# Shaping a nanobody interface on CyaY

The starting design is a nanobody that lays all three CDR loops across the β-sheet of CyaY, an iron-sulfur cluster assembly protein from Burkholderiales. All structures and outcomes here are computed, not measured, with each effect reflecting how a prediction rates the interface.

Target sequence: MTDLEFLNLAELLLRHVEASCDRFNDETDADIDAQRAGGMVTLSFANGSQIVLNQQKPLHEMWLAAKSGGYHFKWQEGAWTDTKGQGEMLQILSREASAQSGLSLAF

Starting nanobody: EVQLAESGGGLVEPGGSLRLSCAASGRTDNIFIMGWGRQAPGKQRELVATINIVGKTKYVDSVKGRFTISRDNAKNTVYLQMNSLKPEDTAVYYCNAKTFDEDYGILDSWGQGTQVTVSS

This is the structural model for those sequences.
């Protein structure tokens, strides 16, 4: 995987996350503040908690930090897969955001 | 492993001003929010002002228009300018950094605190 291929896939993921938060805010009372800074998106929830998604370009990884812990993902077989086998990135993000919002959210 | 060092506290009269400083050292590349919290006697600590890595600020209502958080990127330092101080602002003020960590996720780091006393 080249740096450009990684950055393109990472950009698609981060845009999808931002769009999903806009949809949740339109359709539910989630009130998620999504803030983009380059290769990082910070999600802030009404209860004062955060989730951080961040590019790790030297590793070609996407990192997710949440109240439950830190997760690393590599692009494998058409998905962002946790390097420790804990599942797919959007599934983990959906679980974490649902826990922090108190709603059922699917990214 | 971020280290936070506060300074600038003291005794001031009502209506006075103070400027708090917080220097961050150690590992600082994983800081995504810095801020100031305060703890008055008999109360829980509350965040009163925050600033993120792009300079967006947030304040609690009780300090809006009186307190200003800012950042000096060259010195890795955040400031809290406190104007029009009131007796209810009396508290220990703590610098805060929110970091993302590979294993533990989101962590809060706090400094040792600096006393602010607003009294005649």
């Amino acid at each position: 995987m080249t740096d450009l291929e990684f950055l393109n896939l990472a950009e698609l993921l981060l845009r999808h996350v931002e769009a999903s938060c806009d949809r949740f805010n339109d359709e539910t009372d989630a009130d998620i503040d999504a803030q983009r800074a380059g290769g990082m998106v910070t999600l802030s929830f009404a209860n004062g908690s955060q989730i951080v998604l961040n590019q790790q370009k030297p590793l070609h990884e996407m990192w997710l930090a949440a109240k439950s812990g830190g997760y690393h993902f590599k692009w494998q077989e058409g998905a962002w897969t946790d390097t420790k086998g804990q599942g797919e990135m959007l599934q983990i993000l959906s679980r974490e955001a649902s826990a922090q919002s108190g709603l059922s959210l699917a990214f | 492993e971020v280290q936070l060092a506060e300074s600038g506290g003291g005794l001031v009269e009502p209506g006075g001003s103070l400027r708090l400083s917080c220097a961050a050292s150690g590992r600082t590349d994983n800081i995504f929010i810095m801020g100031w919290g305060r703890q008055a006697p008999g109360k829980q600590r509350e965040l009163v002002a925050t600033i993120n890595i792009v300079g967006k600020t947030k304040y609690v209502d009780s300090v809006k228009g009186r307190f200003t958080i800012s950042r000096d990127n060259a010195k890795n330092t955040v400031y809290l300018q406190m104007n029009s101080l009131k007796p209810e602002d009396t508290a220990v003020y703590y610098c805060n950094a929110k970091t993302f960590d590979e294993d533990y996720g989101i962590l809060d780091s706090w400094g040792q605190g600096t006393q602010v006393t607003v009294s005649s």

Numbering runs sequentially along each chain, without an antibody scheme. In CDR1, Phe32 rests on target Thr42, Gln50 and Val52. CDR2 covers target Ala37 and Met40 and pairs two lysines with target Asp33. CDR3 reaches target Trp63 and makes backbone hydrogen bonds to target Ala66 and Gly70. Every substitution is in the binder, and each round builds on the incumbent, the best design so far.

## The flanks of CDR2 and CDR3

Round 1 combines Lys58→Arg, Phe100→His and Gly105→His. Lys58 forms a salt bridge with target Asp33, Phe100 lies against target Met40, Val52 and Asn54, and Gly105 skims the target turn between Ala65 and Gly70. The variant ranks far lower and cannot be placed reliably. Lost hydrophobic contact or crowding at the turn could be responsible, but the effects cannot be separated.

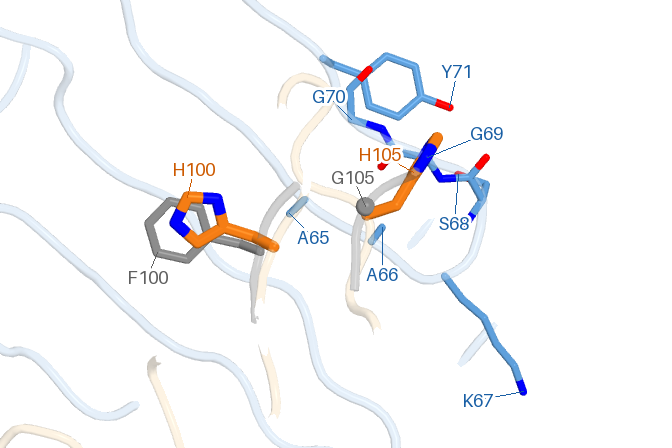
Phe100→His and Gly105→His laid onto the earlier pose beside target Ala65 through Tyr71, with old side chains gray, new ones orange and target residues blue. Dashes in these pictures mark polar contacts in a single prediction; some don't hold up in repeat predictions, and the text doesn't count them.

Round 2 tries Tyr104→Met, where the tyrosine only grazes target Ala66, Gly69 and Gly70. Predicted binding is essentially unchanged, so the starting design stays. Methionine makes the same faint contacts, suggesting that the ring contributes little.

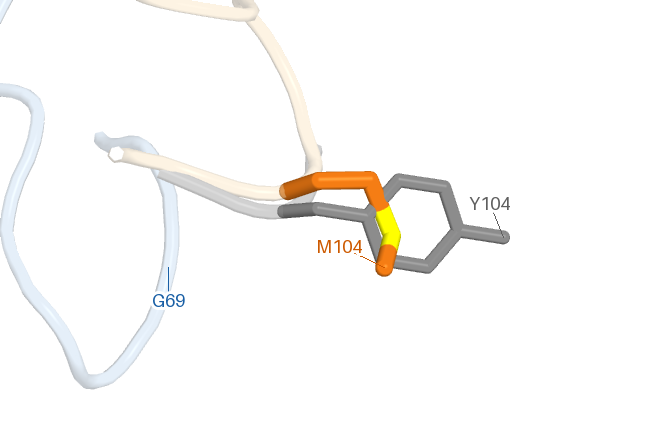
Tyr104→Met beside target Gly69.

Round 3 makes Gly55→Asp, at a CDR2 position with no lasting target contact. It ranks about level and is not kept. The aspartate finds no partner either, although neighboring Lys56 now leans on target Gln35.

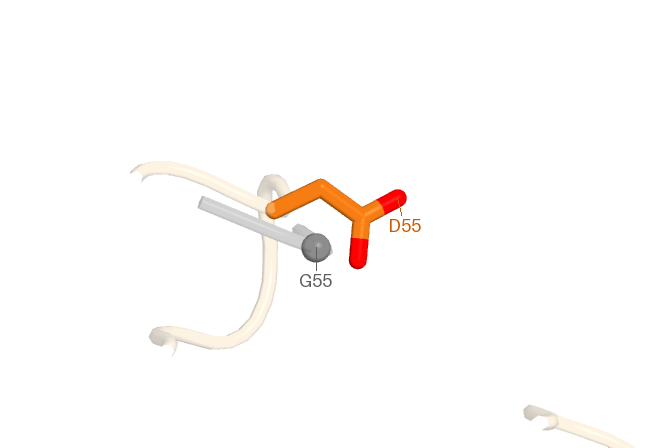
Gly55→Asp, with no target residue close enough to draw.

Round 4 tests Asn52→Arg, replacing a side chain that just brushes target Gln35. The variant is predicted to bind more weakly and is dropped. Arginine contacts target Gln35, hydrogen-bonds to target Ser44 and forms a salt bridge with target Asp33, but binder Lys58 loses its own bridge to that aspartate. The new charge may simply compete for a partner already taken.

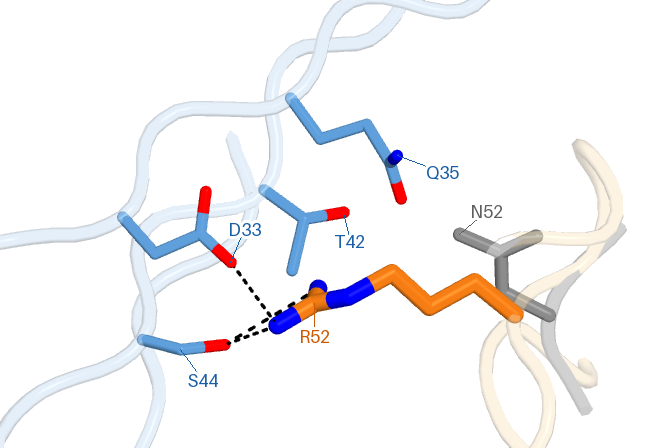
Asn52→Arg with target Asp33, Gln35, Thr42 and Ser44.

Round 5 pairs Asp103→Gly with Tyr104→Phe. Asp103 shares a backbone hydrogen bond with target Gly70, while Tyr104 sits loosely nearby. Predicted binding is sharply reduced, with no dependable binding mode. Glycine could make the same bond, so added loop flexibility is a plausible cause, though neither substitution is isolated.

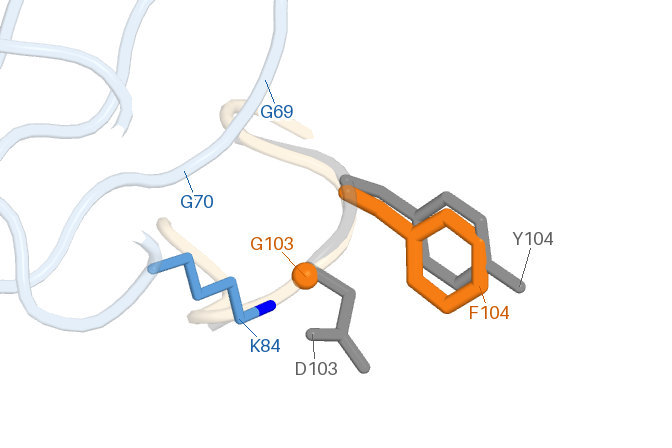
Asp103→Gly and Tyr104→Phe near target Gly69, Gly70 and Lys84.

## CDR2 against the sheet

Round 6 brings Ile53→Phe, Lys98→Val and Tyr104→Ile. Ile53 touches target Ala37 and Met40, Lys98 lies along target Gln50, and Tyr104 grazes the turn. The ranking holds about steady, leaving the starting design in place. Phe53 additionally reaches target Gln35 and Thr42, Val98 nearly loses target Gln50, and Ile104 remains peripheral. A gain and a loss may cancel.

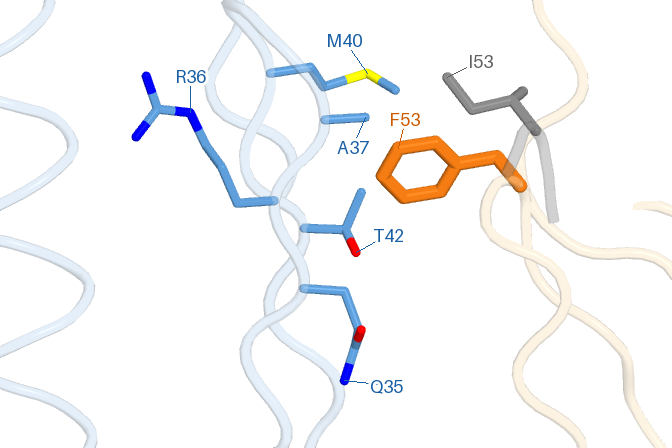
Ile53→Phe with target Gln35, Arg36, Ala37, Met40 and Thr42.

Round 7 makes Asn52→His, again replacing the light touch on target Gln35. This design is predicted to bind more tightly and becomes the incumbent. Histidine settles against target Gln35 and Thr42 and hydrogen-bonds to the threonine, while binder Lys56 also meets Gln35. A compact polar ring probably suits this polar patch, filling it without disturbing the salt bridges as arginine does.

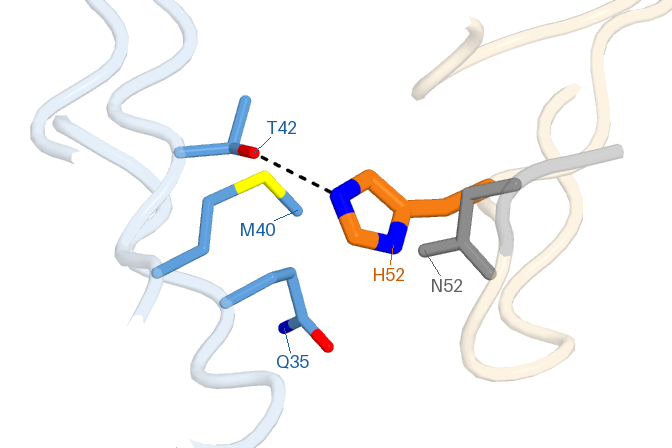
Asn52→His with target Gln35, Met40 and Thr42.

Round 8 tries Ile53→Leu, where the incumbent's isoleucine rests on target Met40. Predicted binding is about the same, and isoleucine stays. Leucine keeps that contact, as expected for a hydrophobic side chain of equal size.

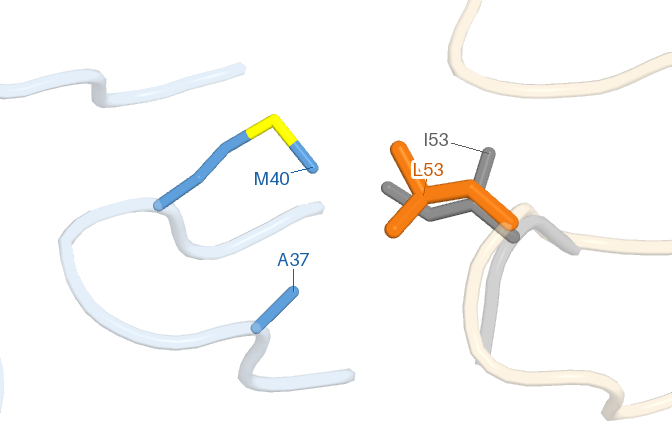
Ile53→Leu beside target Ala37 and Met40.

Round 9 puts Ile53→Trp at the same contact with target Met40. It ranks lower and is discarded. Tryptophan finds no stable contact, binder Phe32 loses its touch on target Met40, and binder Lys56 leaves target Gln35. Since leucine is tolerated, and phenylalanine appears to be in round 6, the indole probably exceeds the available room.

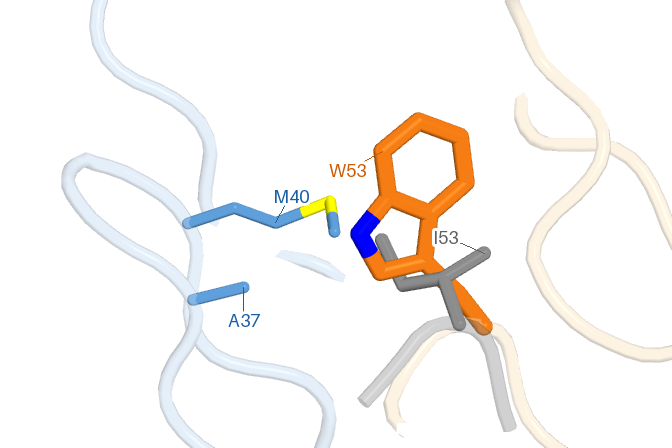
Ile53→Trp beside target Ala37 and Met40.

Round 10 combines His52→Tyr and Gly105→Ser. His52 engages target Gln35 and Thr42, and Gly105 skims the target turn. The pair ranks far below the incumbent, and its placement is uncertain. Tyrosine may be too long to reproduce the histidine's hydrogen bond, or CDR3 may need glycine at 105.

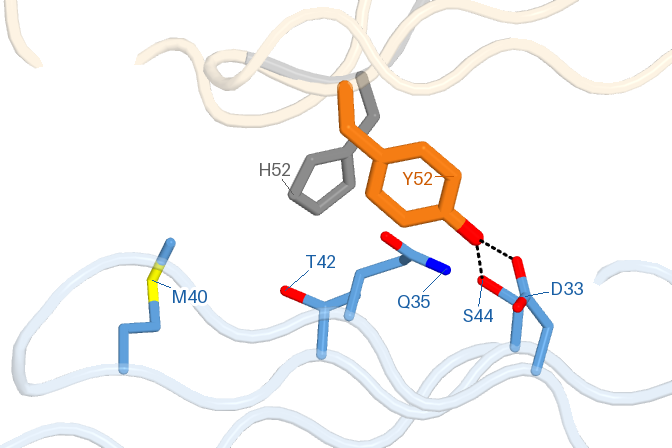
His52→Tyr with target Asp33, Gln35, Met40, Thr42 and Ser44.

## CDR3 along the hairpin

Round 11 makes Asp103→His and Ile106→Gln. Asp103 bonds to the backbone of target Gly70, while Ile106 bonds to that of target Ala66 and nestles against target Val52, Ala65 and Ala66. Predicted binding is greatly reduced, and no trustworthy pose emerges. A polar amide seems a poor match for that nonpolar patch, although the histidine may share the blame.

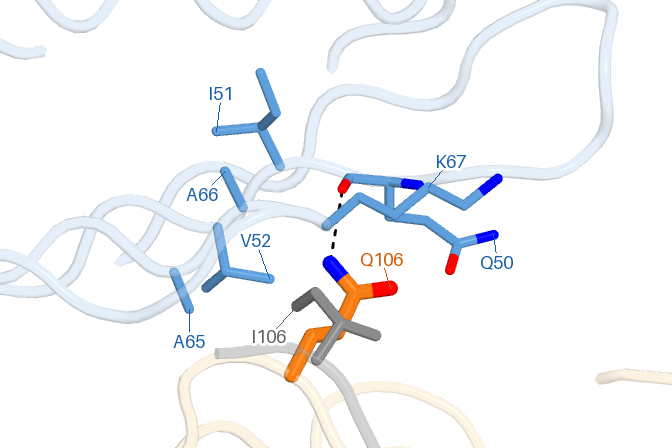
Ile106→Gln with target Gln50, Val52, Ala65 and Ala66.

Round 12 changes the same two backbone-bonded residues through Asp103→Thr and Ile106→Val, and adds Ile53→Leu over target Met40. The design ranks higher, and all three are carried forward. Both backbone bonds survive, Leu53 holds target Met40, and Val106 keeps the two target alanines while giving up target Val52. These contacts do not explain the gain. Leucine alone is neutral in round 8, which points toward the CDR3 pair, perhaps because β-branched residues at both positions favor an extended backbone.

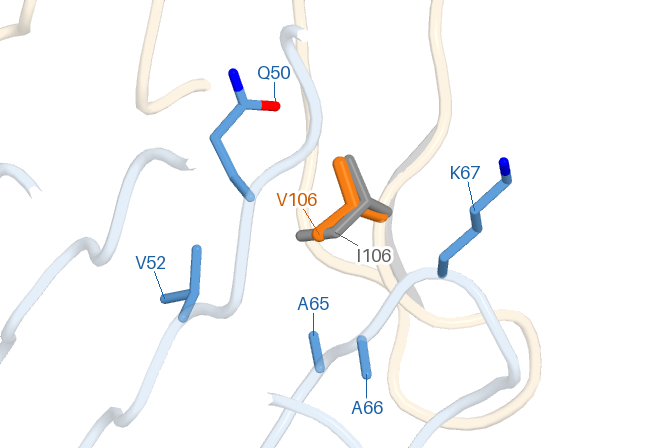
Ile106→Val with target Gln50, Val52, Ala65 and Ala66.

Round 13 pairs Phe100→Ala with Glu102→Tyr. Phe100 covers target Met40, Val52 and Asn54, while Glu102 touches target Trp63 and has a backbone hydrogen bond with target His72. Predicted binding is improved, making this the incumbent. Tyr102 keeps that bond and spreads across target Val52, Asn54, Trp63, Leu64 and Ala65, whereas Ala100 retains only target Val52. The loop has effectively relocated its aromatic ring, and alanine may clear space for it, though neither substitution is tested alone.

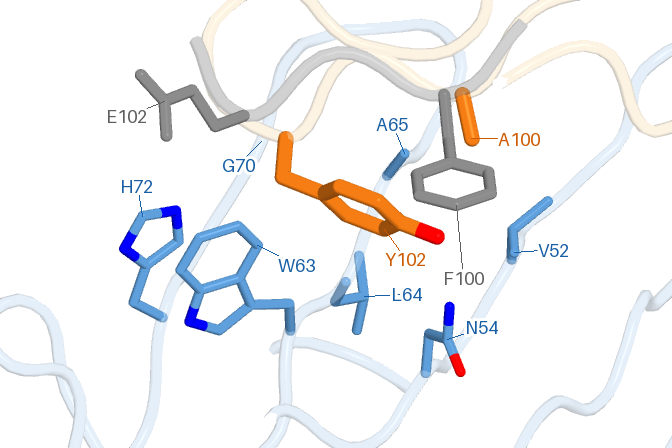
Phe100→Ala and Glu102→Tyr with target Val52, Asn54, Trp63, Leu64, Ala65 and His72.

## Across CDR2 and CDR3

Round 14 applies Gly55→Asp and Thr99→Ile, at positions that have no persistent target contact. The variant is predicted to bind more tightly, and both are kept. Neither new residue engages the target, so contacts offer no explanation. Asp55 is neutral in round 3, hinting at an effect of Ile99 on loop shape, but the background has changed since then.

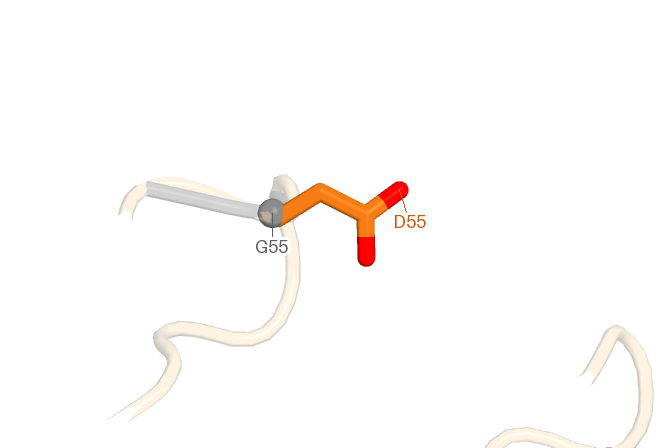
Gly55→Asp, with no target residue near enough to show.

Round 15 tests Tyr102→His, replacing the ring that spans target Val52, Asn54 and Trp63 through Ala65. It ranks lower, so tyrosine stays. Histidine preserves only the contact with target Trp63 and the backbone bond with target His72. The smaller, more polar ring likely covers too little of this surface.

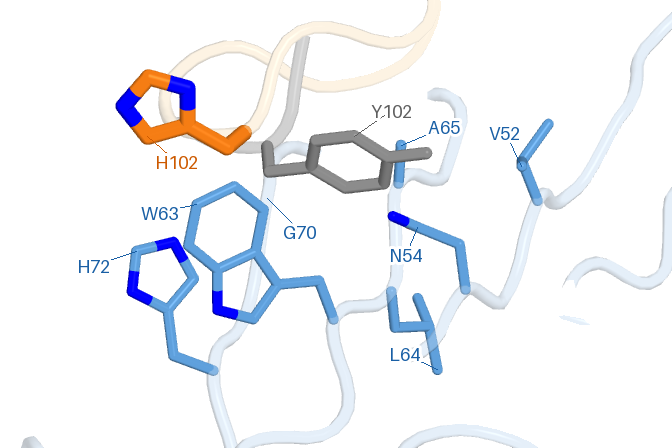
Tyr102→His with target Val52, Asn54, Trp63, Leu64, Ala65 and His72.

Round 16 restores two starting residues through His52→Asn and Ala100→Phe. His52 holds target Gln35 and Thr42, and Ala100 touches target Val52. The variant is predicted to bind far more weakly, has no reliable pose and is dropped. Both residues coexist in the starting design, so context seems to matter: Phe100 may now crowd Tyr102, compounding the loss of the histidine's hydrogen bond.

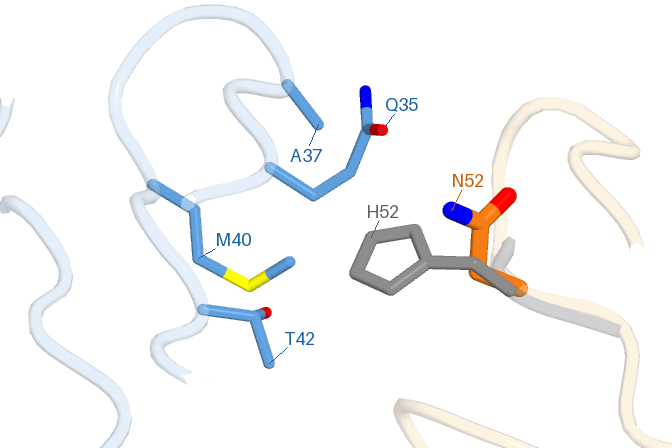
His52→Asn laid onto the earlier pose, with target Gln35, Ala37, Met40 and Thr42.

## What CyaY wants from a binder

The best design comes from round 14 and ranks far higher than the start, with a confidently predicted interface. It carries Asn52→His, Ile53→Leu, Gly55→Asp, Thr99→Ile, Phe100→Ala, Glu102→Tyr, Asp103→Thr and Ile106→Val.

Final nanobody: EVQLAESGGGLVEPGGSLRLSCAASGRTDNIFIMGWGRQAPGKQRELVATIHLVDKTKYVDSVKGRFTISRDNAKNTVYLQMNSLKPEDTAVYYCNAKIADYTYGVLDSWGQGTQVTVSS

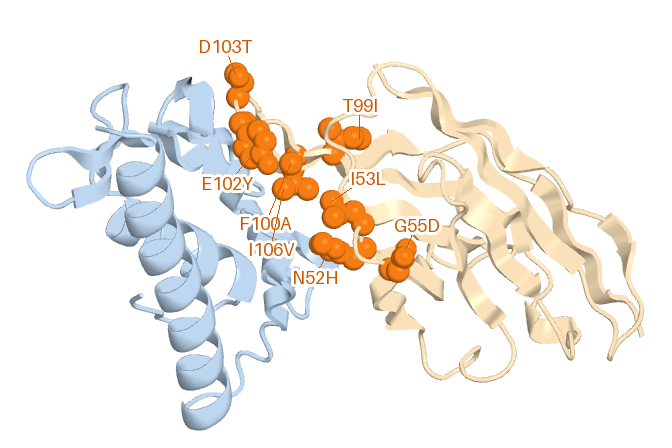
The whole final complex, with the target pale blue, the binder pale orange and side chains that differ from the start as orange spheres.

In CDR2, the predictions favor histidine at 52 against target Gln35 and Thr42, and a medium hydrophobic residue at 53 over target Met40. The best design also retains binder Lys56 and Lys58 beside target Asp33, and Phe32 of CDR1 on the sheet.

In CDR3, they favor a broad aromatic ring at 102 beside target Trp63, accompanied by a small residue at 100. Threonine at 103 and valine at 106 suit the backbone pairing with target Gly70 and Ala66, while position 104 appears tolerant.

The predictions disfavor arginine at binder position 52, tryptophan at 53 and histidine at 102. With less certainty, because these come only in combinations, they also argue against glycine at 103, a polar side chain at 106 and replacing Gly105.